Side chain by side chain: a minibinder for FliN

The target is the flagellar motor switch protein FliN, from Pseudomonadota.

Target sequence: MSDEIDNTENSDASKPERAGSENLRVLENIEVQMTVEVGRSEITIRDLLRLSEGSVLELERLAGDPLDILVNGTMIAKGEVVMVGERFGIRFGEIVEPEKRVESI

Starting binder: SRASRAAFERVVRMALEQGRDIAQELIREALRENDLDPARDRVRIDIAIDVDARGNAQVRVVLTDADAGPGDPPLGVGSEPFDPLYVVN

Modelled complex:
Amino acid sequence: MSDEIDNTENSDASKPERAGSENLRVLENIEVQMTVEVGRSEITIRDLLRLSEGSVLELERLAGDPLDILVNGTMIAKGEVVMVGERFGIRFGEIVEPEKRVESI
Amino acid sequence: SRASRAAFERVVRMALEQGRDIAQELIREALRENDLDPARDRVRIDIAIDVDARGNAQVRVVLTDADAGPGDPPLGVGSEPFDPLYVVN
Repeated sequence: MSDEIDNTENSDASKPERAGSENLRVLENIEVQMTVEVGRSEITIRDLLRLSEGSVLELERLAGDPLDILVNGTMIAKGEVVMVGERFGIRFGEIVEPEKRVESI
Repeated sequence: SRASRAAFERVVRMALEQGRDIAQELIREALRENDLDPARDRVRIDIAIDVDARGNAQVRVVLTDADAGPGDPPLGVGSEPFDPLYVVN
């Protein structure tokens, strides 16, 4: 019964690696919510109401620092939001991969 | 690189501008529903970009009284589409 051989998958050998689709291969079928925390600001109500077009909120983050990236509420990496063509992308910088670090020995 | 950093900073700036507008709308609503003093009361504004599995993005803002305790509800929460065409161009 357990025939690891008889895999009637018709595809095959030439298909394993398609350029470009691998990073979305599994996730396209799973409900994944990704959050990029841009920052936090504290301000009086009056000053908030007075901000005009062209004014920006001052964040408590240093300019240029990578942003925290969370998946379903859990921080998984730091990274930058970028444009890929006309779509948003995320360039991961520092990734926390538990298996790699705690894979214990 | 300088070009990558400039693109990153532009996206952050666009999210902050949209987040500013959302926060202003939230505080106007909060002023109608709460007894707040605009000259003295402070708020905390948390801004994030949420991306779903299909790549649709939204800017989300949480507005909180700066003196609120952990169990107090926020003054408001709002979100708006973060449209790539508007952000890029």

All structures here are modeled, and every verdict on binding is a prediction drawn from those models, not a measurement.

What happens with A23V, in the binder's first helix?

Result: The variant is predicted to bind worse, so the starting design remains the current lead. Valine rests against the target's L48 as alanine does, but its neighbors suffer. Binder R20 loses target L51 and a hydrogen bond to the S52 backbone, and binder Q24 stops packing against L48, although binder L31 gains target L49. The branched side chain may crowd this part of the helix.

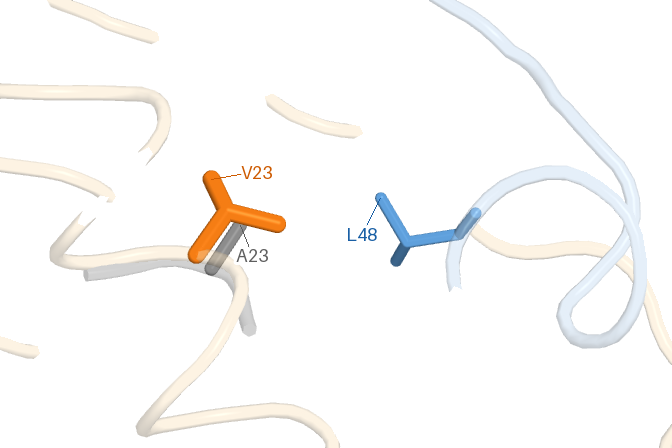
A23V beside target L48, with the old side chain in gray, the new one in orange and the target in blue. Throughout, dashed lines are the polar contacts of just the one model drawn; some don't hold up in repeat predictions, and the text doesn't count them.

How does R42K, in the binder's first strand, compare?

Result: Predicted binding is about the same, and the mutation is not kept. Lysine still lies against target E42, I43 and T44, but lacks arginine's salt bridge to E42 and hydrogen bond to that residue's backbone. Those polar links appear dispensable.

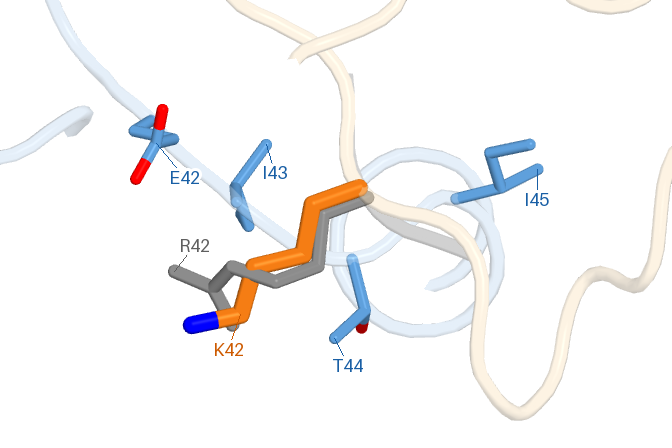
R42K with target E42, I43, T44 and I45.

What does F8T do near the start of the helix?

Result: This variant is predicted to bind better and becomes the current lead. Phenylalanine leans on target G64, L67 and E80. Threonine keeps L67, meets target V81 and hydrogen bonds to its backbone, which a phenyl ring cannot do. Binder E9 also reaches target A63, and binder V12 and A15 reach target V38, while binder A57 and F82 let go of target F88. The smaller side chain may let the helix settle closer.

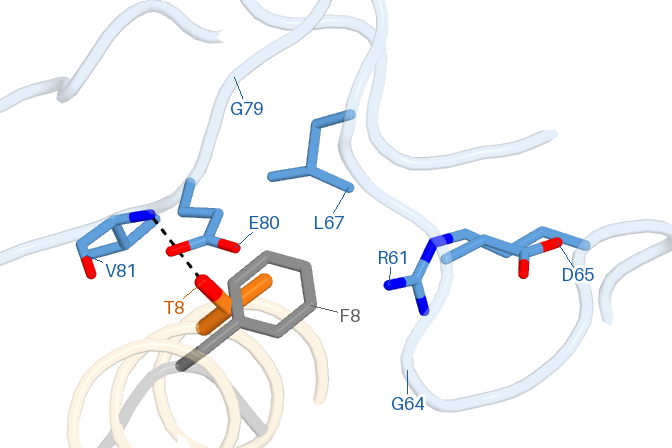
F8T among target residues including G64, L67, E80 and V81.

And L16A, farther along the same helix?

Result: Binding is predicted to be better, so the current lead now carries F8T and L16A. Leucine sits against target V38 and L59, whereas alanine only grazes L57 and L59. Elsewhere, binder S4 gains a hydrogen bond to target R91, and binder V12 and P38 pack against target R61 and R46, respectively. The local contacts do not explain the gain, though less bulk may help the rest of the helix fit.

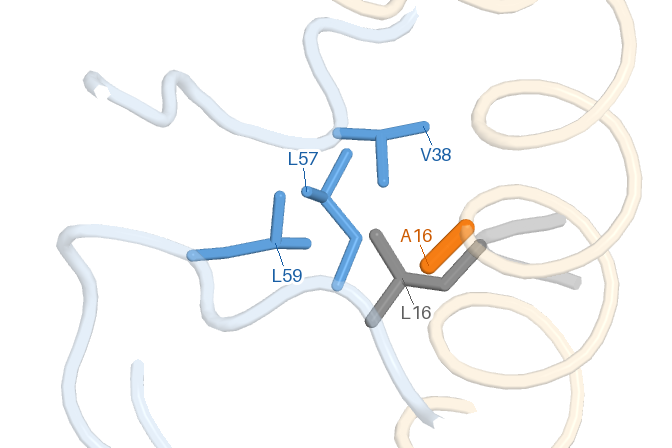
L16A with target V38, L57 and L59.

Does A7I, which enlarges a helix side chain, make a difference?

Result: The prediction hardly moves, and alanine stays. Where alanine just brushes target V81, isoleucine packs against V81 and V82. Hydrophobic side chains suit these valines, but the added contact brings no evident benefit.

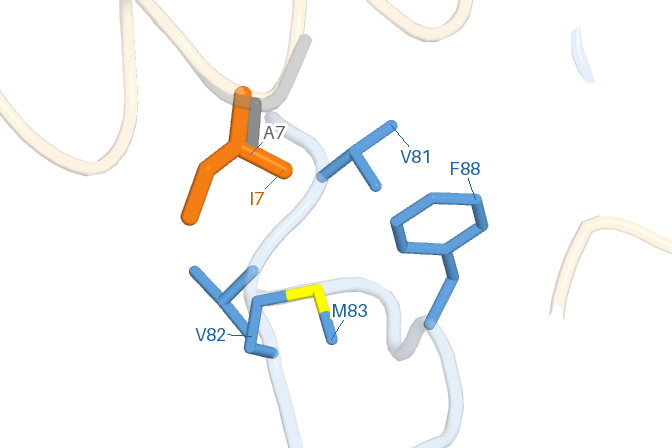
A7I with target V81, V82, M83 and F88.

What about V11R, which puts a charge on the helix?

Result: The variant is predicted to bind about as well as the current lead, which keeps valine. Both side chains touch target V81 and F88, so arginine's hydrocarbon stem probably stands in for valine. Binder Y86 gains a backbone hydrogen bond with target F88, while binder S4 loses its bond to target R91.

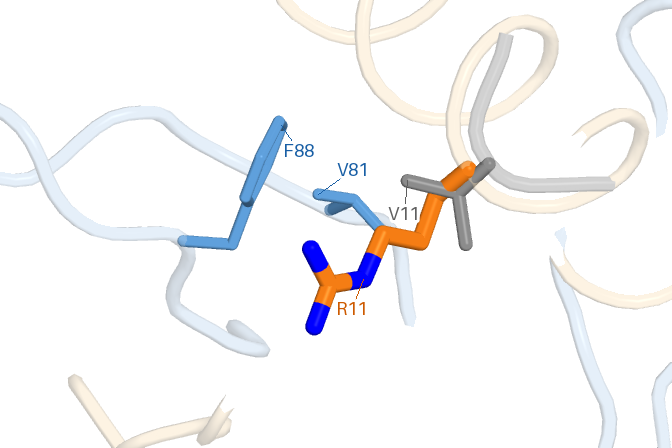
V11R with target V81 and F88.

How does D41H fare, in the loop before the binder's first strand?

Result: Predicted binding holds level, and the current lead stands. Histidine retains the backbone hydrogen bond to target I45 and adds packing against it. A bond between backbones needs no particular side chain, which may explain the tolerance.

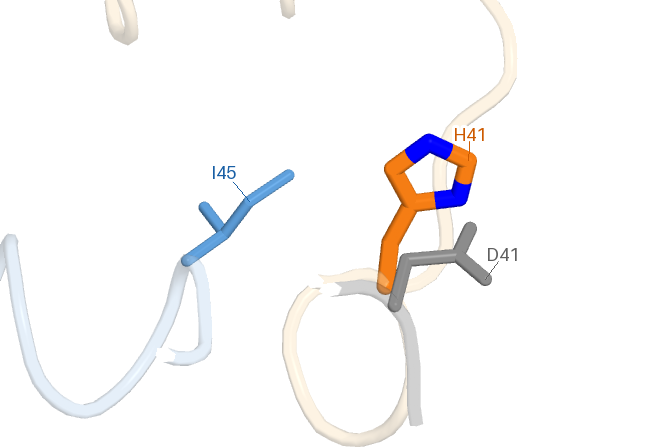
D41H beside target I45.

What comes of R5H, near the binder's N terminus?

Result: There is no real change in predicted binding, so arginine remains. It only skims target G64 and E80, whereas histidine hydrogen bonds to E80. Such a bond may gain little over the bonds both groups could make with water.

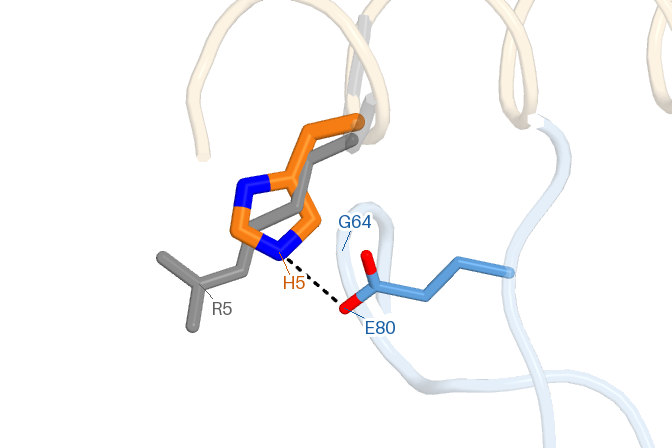
R5H with target G64 and E80.

What if the binder's loop takes a proline, with D41P?

Result: The variant is predicted to bind much like the current lead and is set aside. The backbone bond to target I45 survives. Binder L31 and P38 lose their packing on that residue, and P38 loses its backbone bond to target R46, while binder V43 gains packing on target I43. The loop seems able to shift at little net cost.

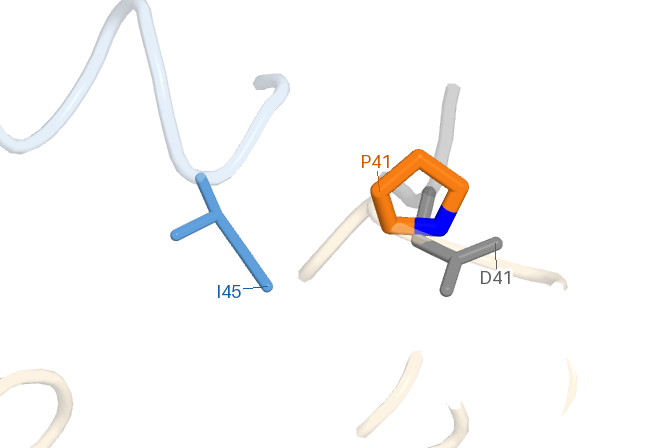
D41P beside target I45.

How does the binder's tail respond to L85F?

Result: Predicted binding is essentially unchanged, and leucine is retained. Leucine contacts target M83 and F88, and the larger ring extends this to R87. Meanwhile binder V11 loses touch with target F88, so gains and losses may cancel.

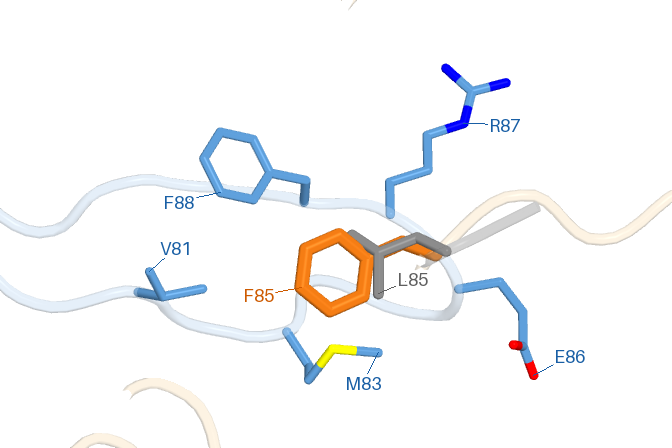
L85F among target residues including M83, R87 and F88.

Does V43L, in the binder's first strand, change anything?

Result: The prediction is a near tie, so valine stays. Either residue bonds to target I43 through the backbone and rests its side chain on target I45. Nearby, binder R28 gains target L49 and binder A66 loses target E42. Both aliphatic side chains appear to serve here.

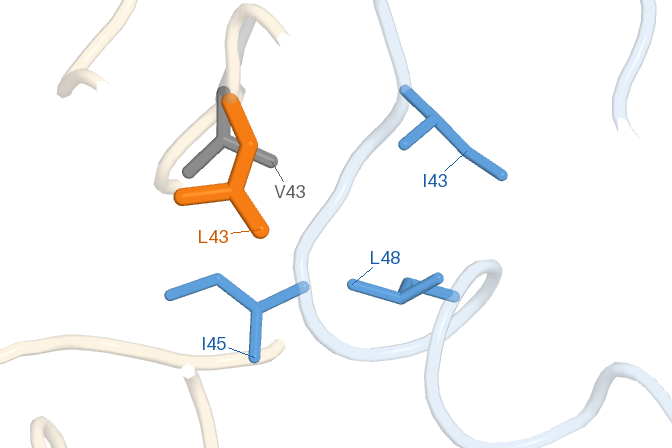
V43L with target I43, I45 and L48.

Back on the helix, what does T8L do?

Result: This variant is predicted to bind worse, and the current lead keeps threonine. Leucine touches target G64, L67 and V81, but has no hydroxyl to bond with the V81 backbone. Binder S4 also loses its bond to target R91. Since leucine and phenylalanine both trail threonine, the site seems to prefer small size, hydrogen bonding or both.

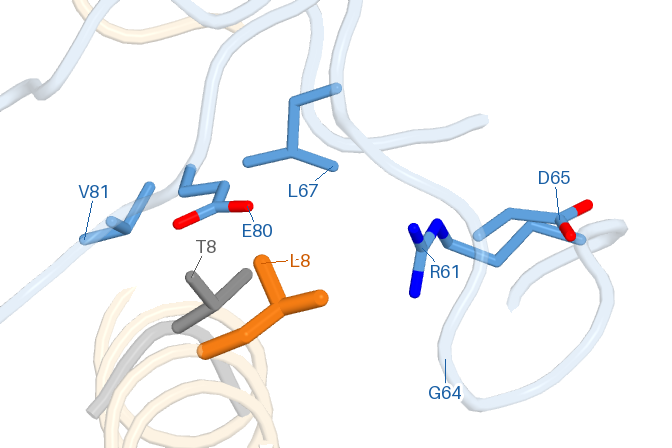
T8L among target residues including G64, L67 and V81.

What follows from P38E, in the loop after the helix?

Result: Binding is predicted to be similar, and the mutation is dropped. Glutamate preserves proline's contact with target I45 and backbone bond to R46, but no longer packs against R46. Despite their opposite charges, no salt bridge appears.

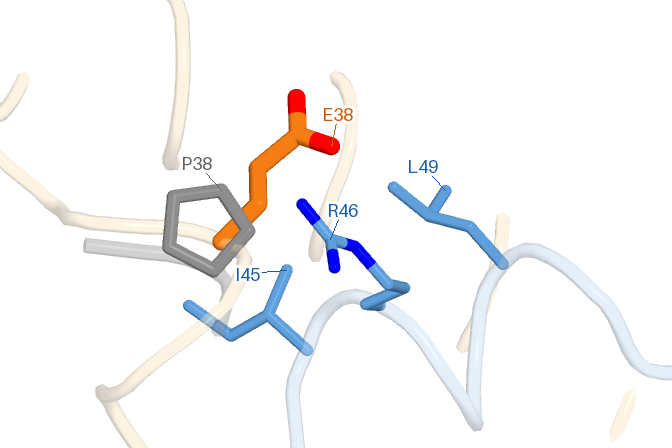
P38E with target I45, R46 and L49.

And D41S, in the same loop?

Result: Predicted binding stays where it was, so aspartate remains. Serine keeps the backbone bond to target I45 and also packs against it. Aspartate, histidine, proline and serine all perform alike, suggesting that the backbone does the work at this position.

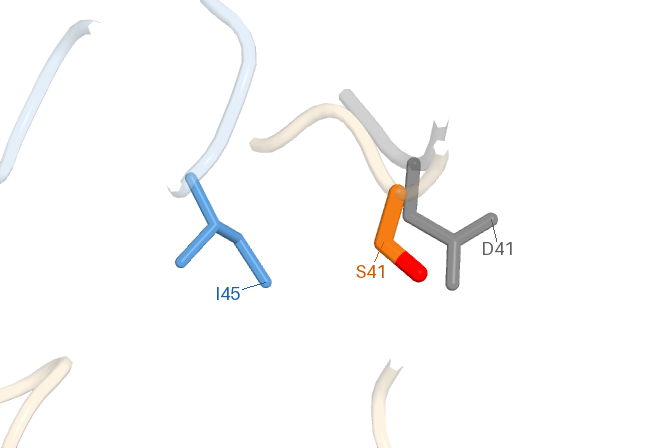
D41S beside target I45.

What is the effect of V88K, near the binder's C terminus?

Result: The variant is predicted to bind about equally well and is not carried forward. Valine touches target R87, while lysine finds no lasting partner. Binder P84 picks up target F88, so the lost contact may be either minor or offset.

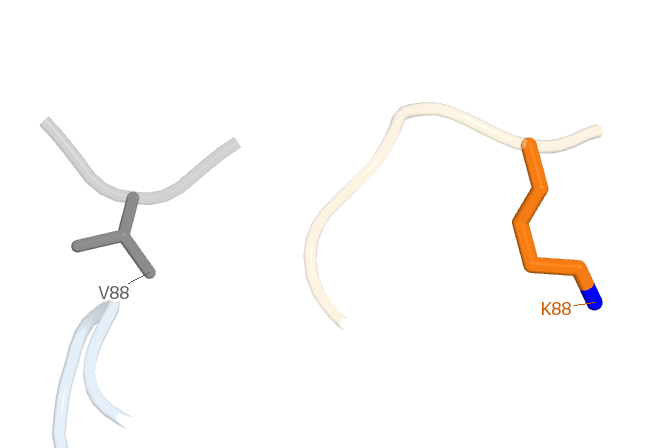
V88K, with the old binder overlaid on the new pose and no target residue near enough to draw.

How about N89Y, at the tip of the binder's tail?

Result: The predicted effect is negligible, and asparagine stays. Neither side chain holds a stable contact with the target, although binder P84 again meets target F88. An aromatic ring presumably offers little without a surface to settle on.

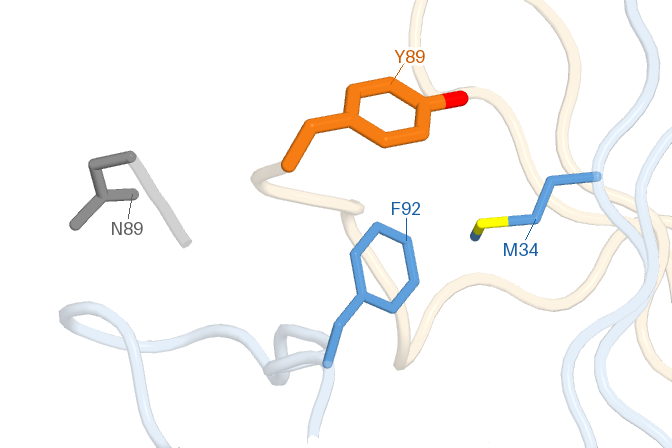
N89Y with target M34 and F92, with the old binder overlaid on the new pose.

What does D83P do, earlier in the tail?

Result: The variant is predicted to bind better and becomes the current lead. Aspartate has no steady partner, whereas proline lays its nonpolar ring against target F88. Binder R10 also reaches F88, binder A7 meets target M83, and binder S4 packs against target E80 while losing its bond to R91. Proline may help both by suiting the aromatic surface and by stiffening the loop.

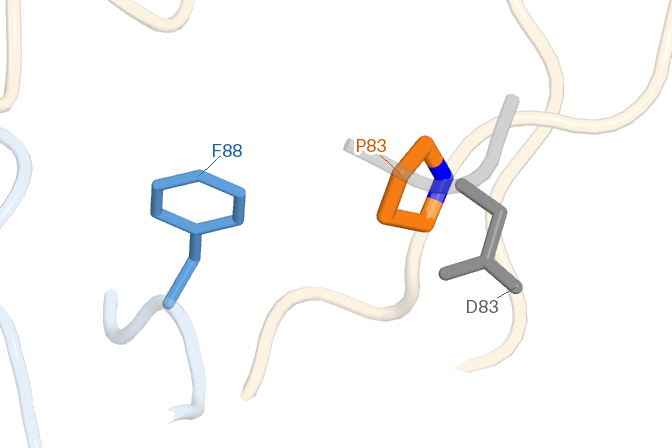
D83P beside target F88.

The best design overall combines F8T, L16A and D83P. It is predicted to bind far better than the start, and its interface is modeled with confidence.

Final binder: SRASRAATERVVRMAAEQGRDIAQELIREALRENDLDPARDRVRIDIAIDVDARGNAQVRVVLTDADAGPGDPPLGVGSEPFPPLYVVN

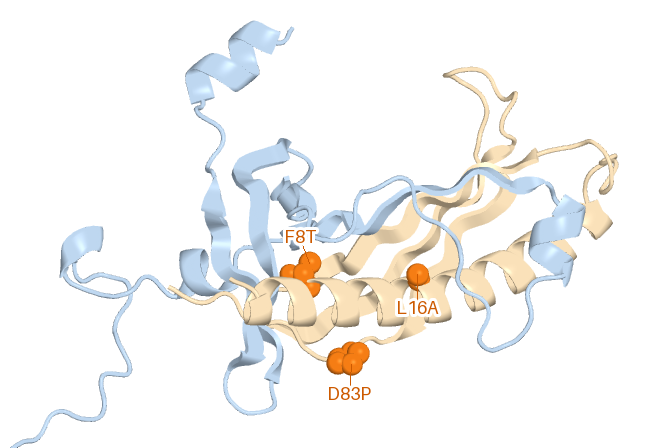
The whole final complex, with the target in pale blue, the binder in pale orange and side chains that differ from the start as orange spheres.

The predictions favor a binder that pairs a strand with FliN and covers the neighboring hydrophobic surface with a helix. Binder V43, I45, I47, I49 and V51 make backbone hydrogen bonds along the target from M34 to I43. Nonpolar binder A23, I27 and L31 cover the patch formed by target I45, L48 and L49, while binder R20 and Q24 bond to nearby target backbone. Most of these positions were never varied, so their roles are inferred from the model.

The favored side chains are compact: threonine at binder position 8 to bond with the target's V81 backbone, alanine at 16 and 23, and proline at 83 against target F88. Binder positions 11 and 43 accept different side chains that preserve the packing, and position 41 tolerates every substitution tried. The predictions argue against phenylalanine or leucine at 8, leucine at 16 and valine at 23, and show no reward for extra bulk at 7, 85 or 89.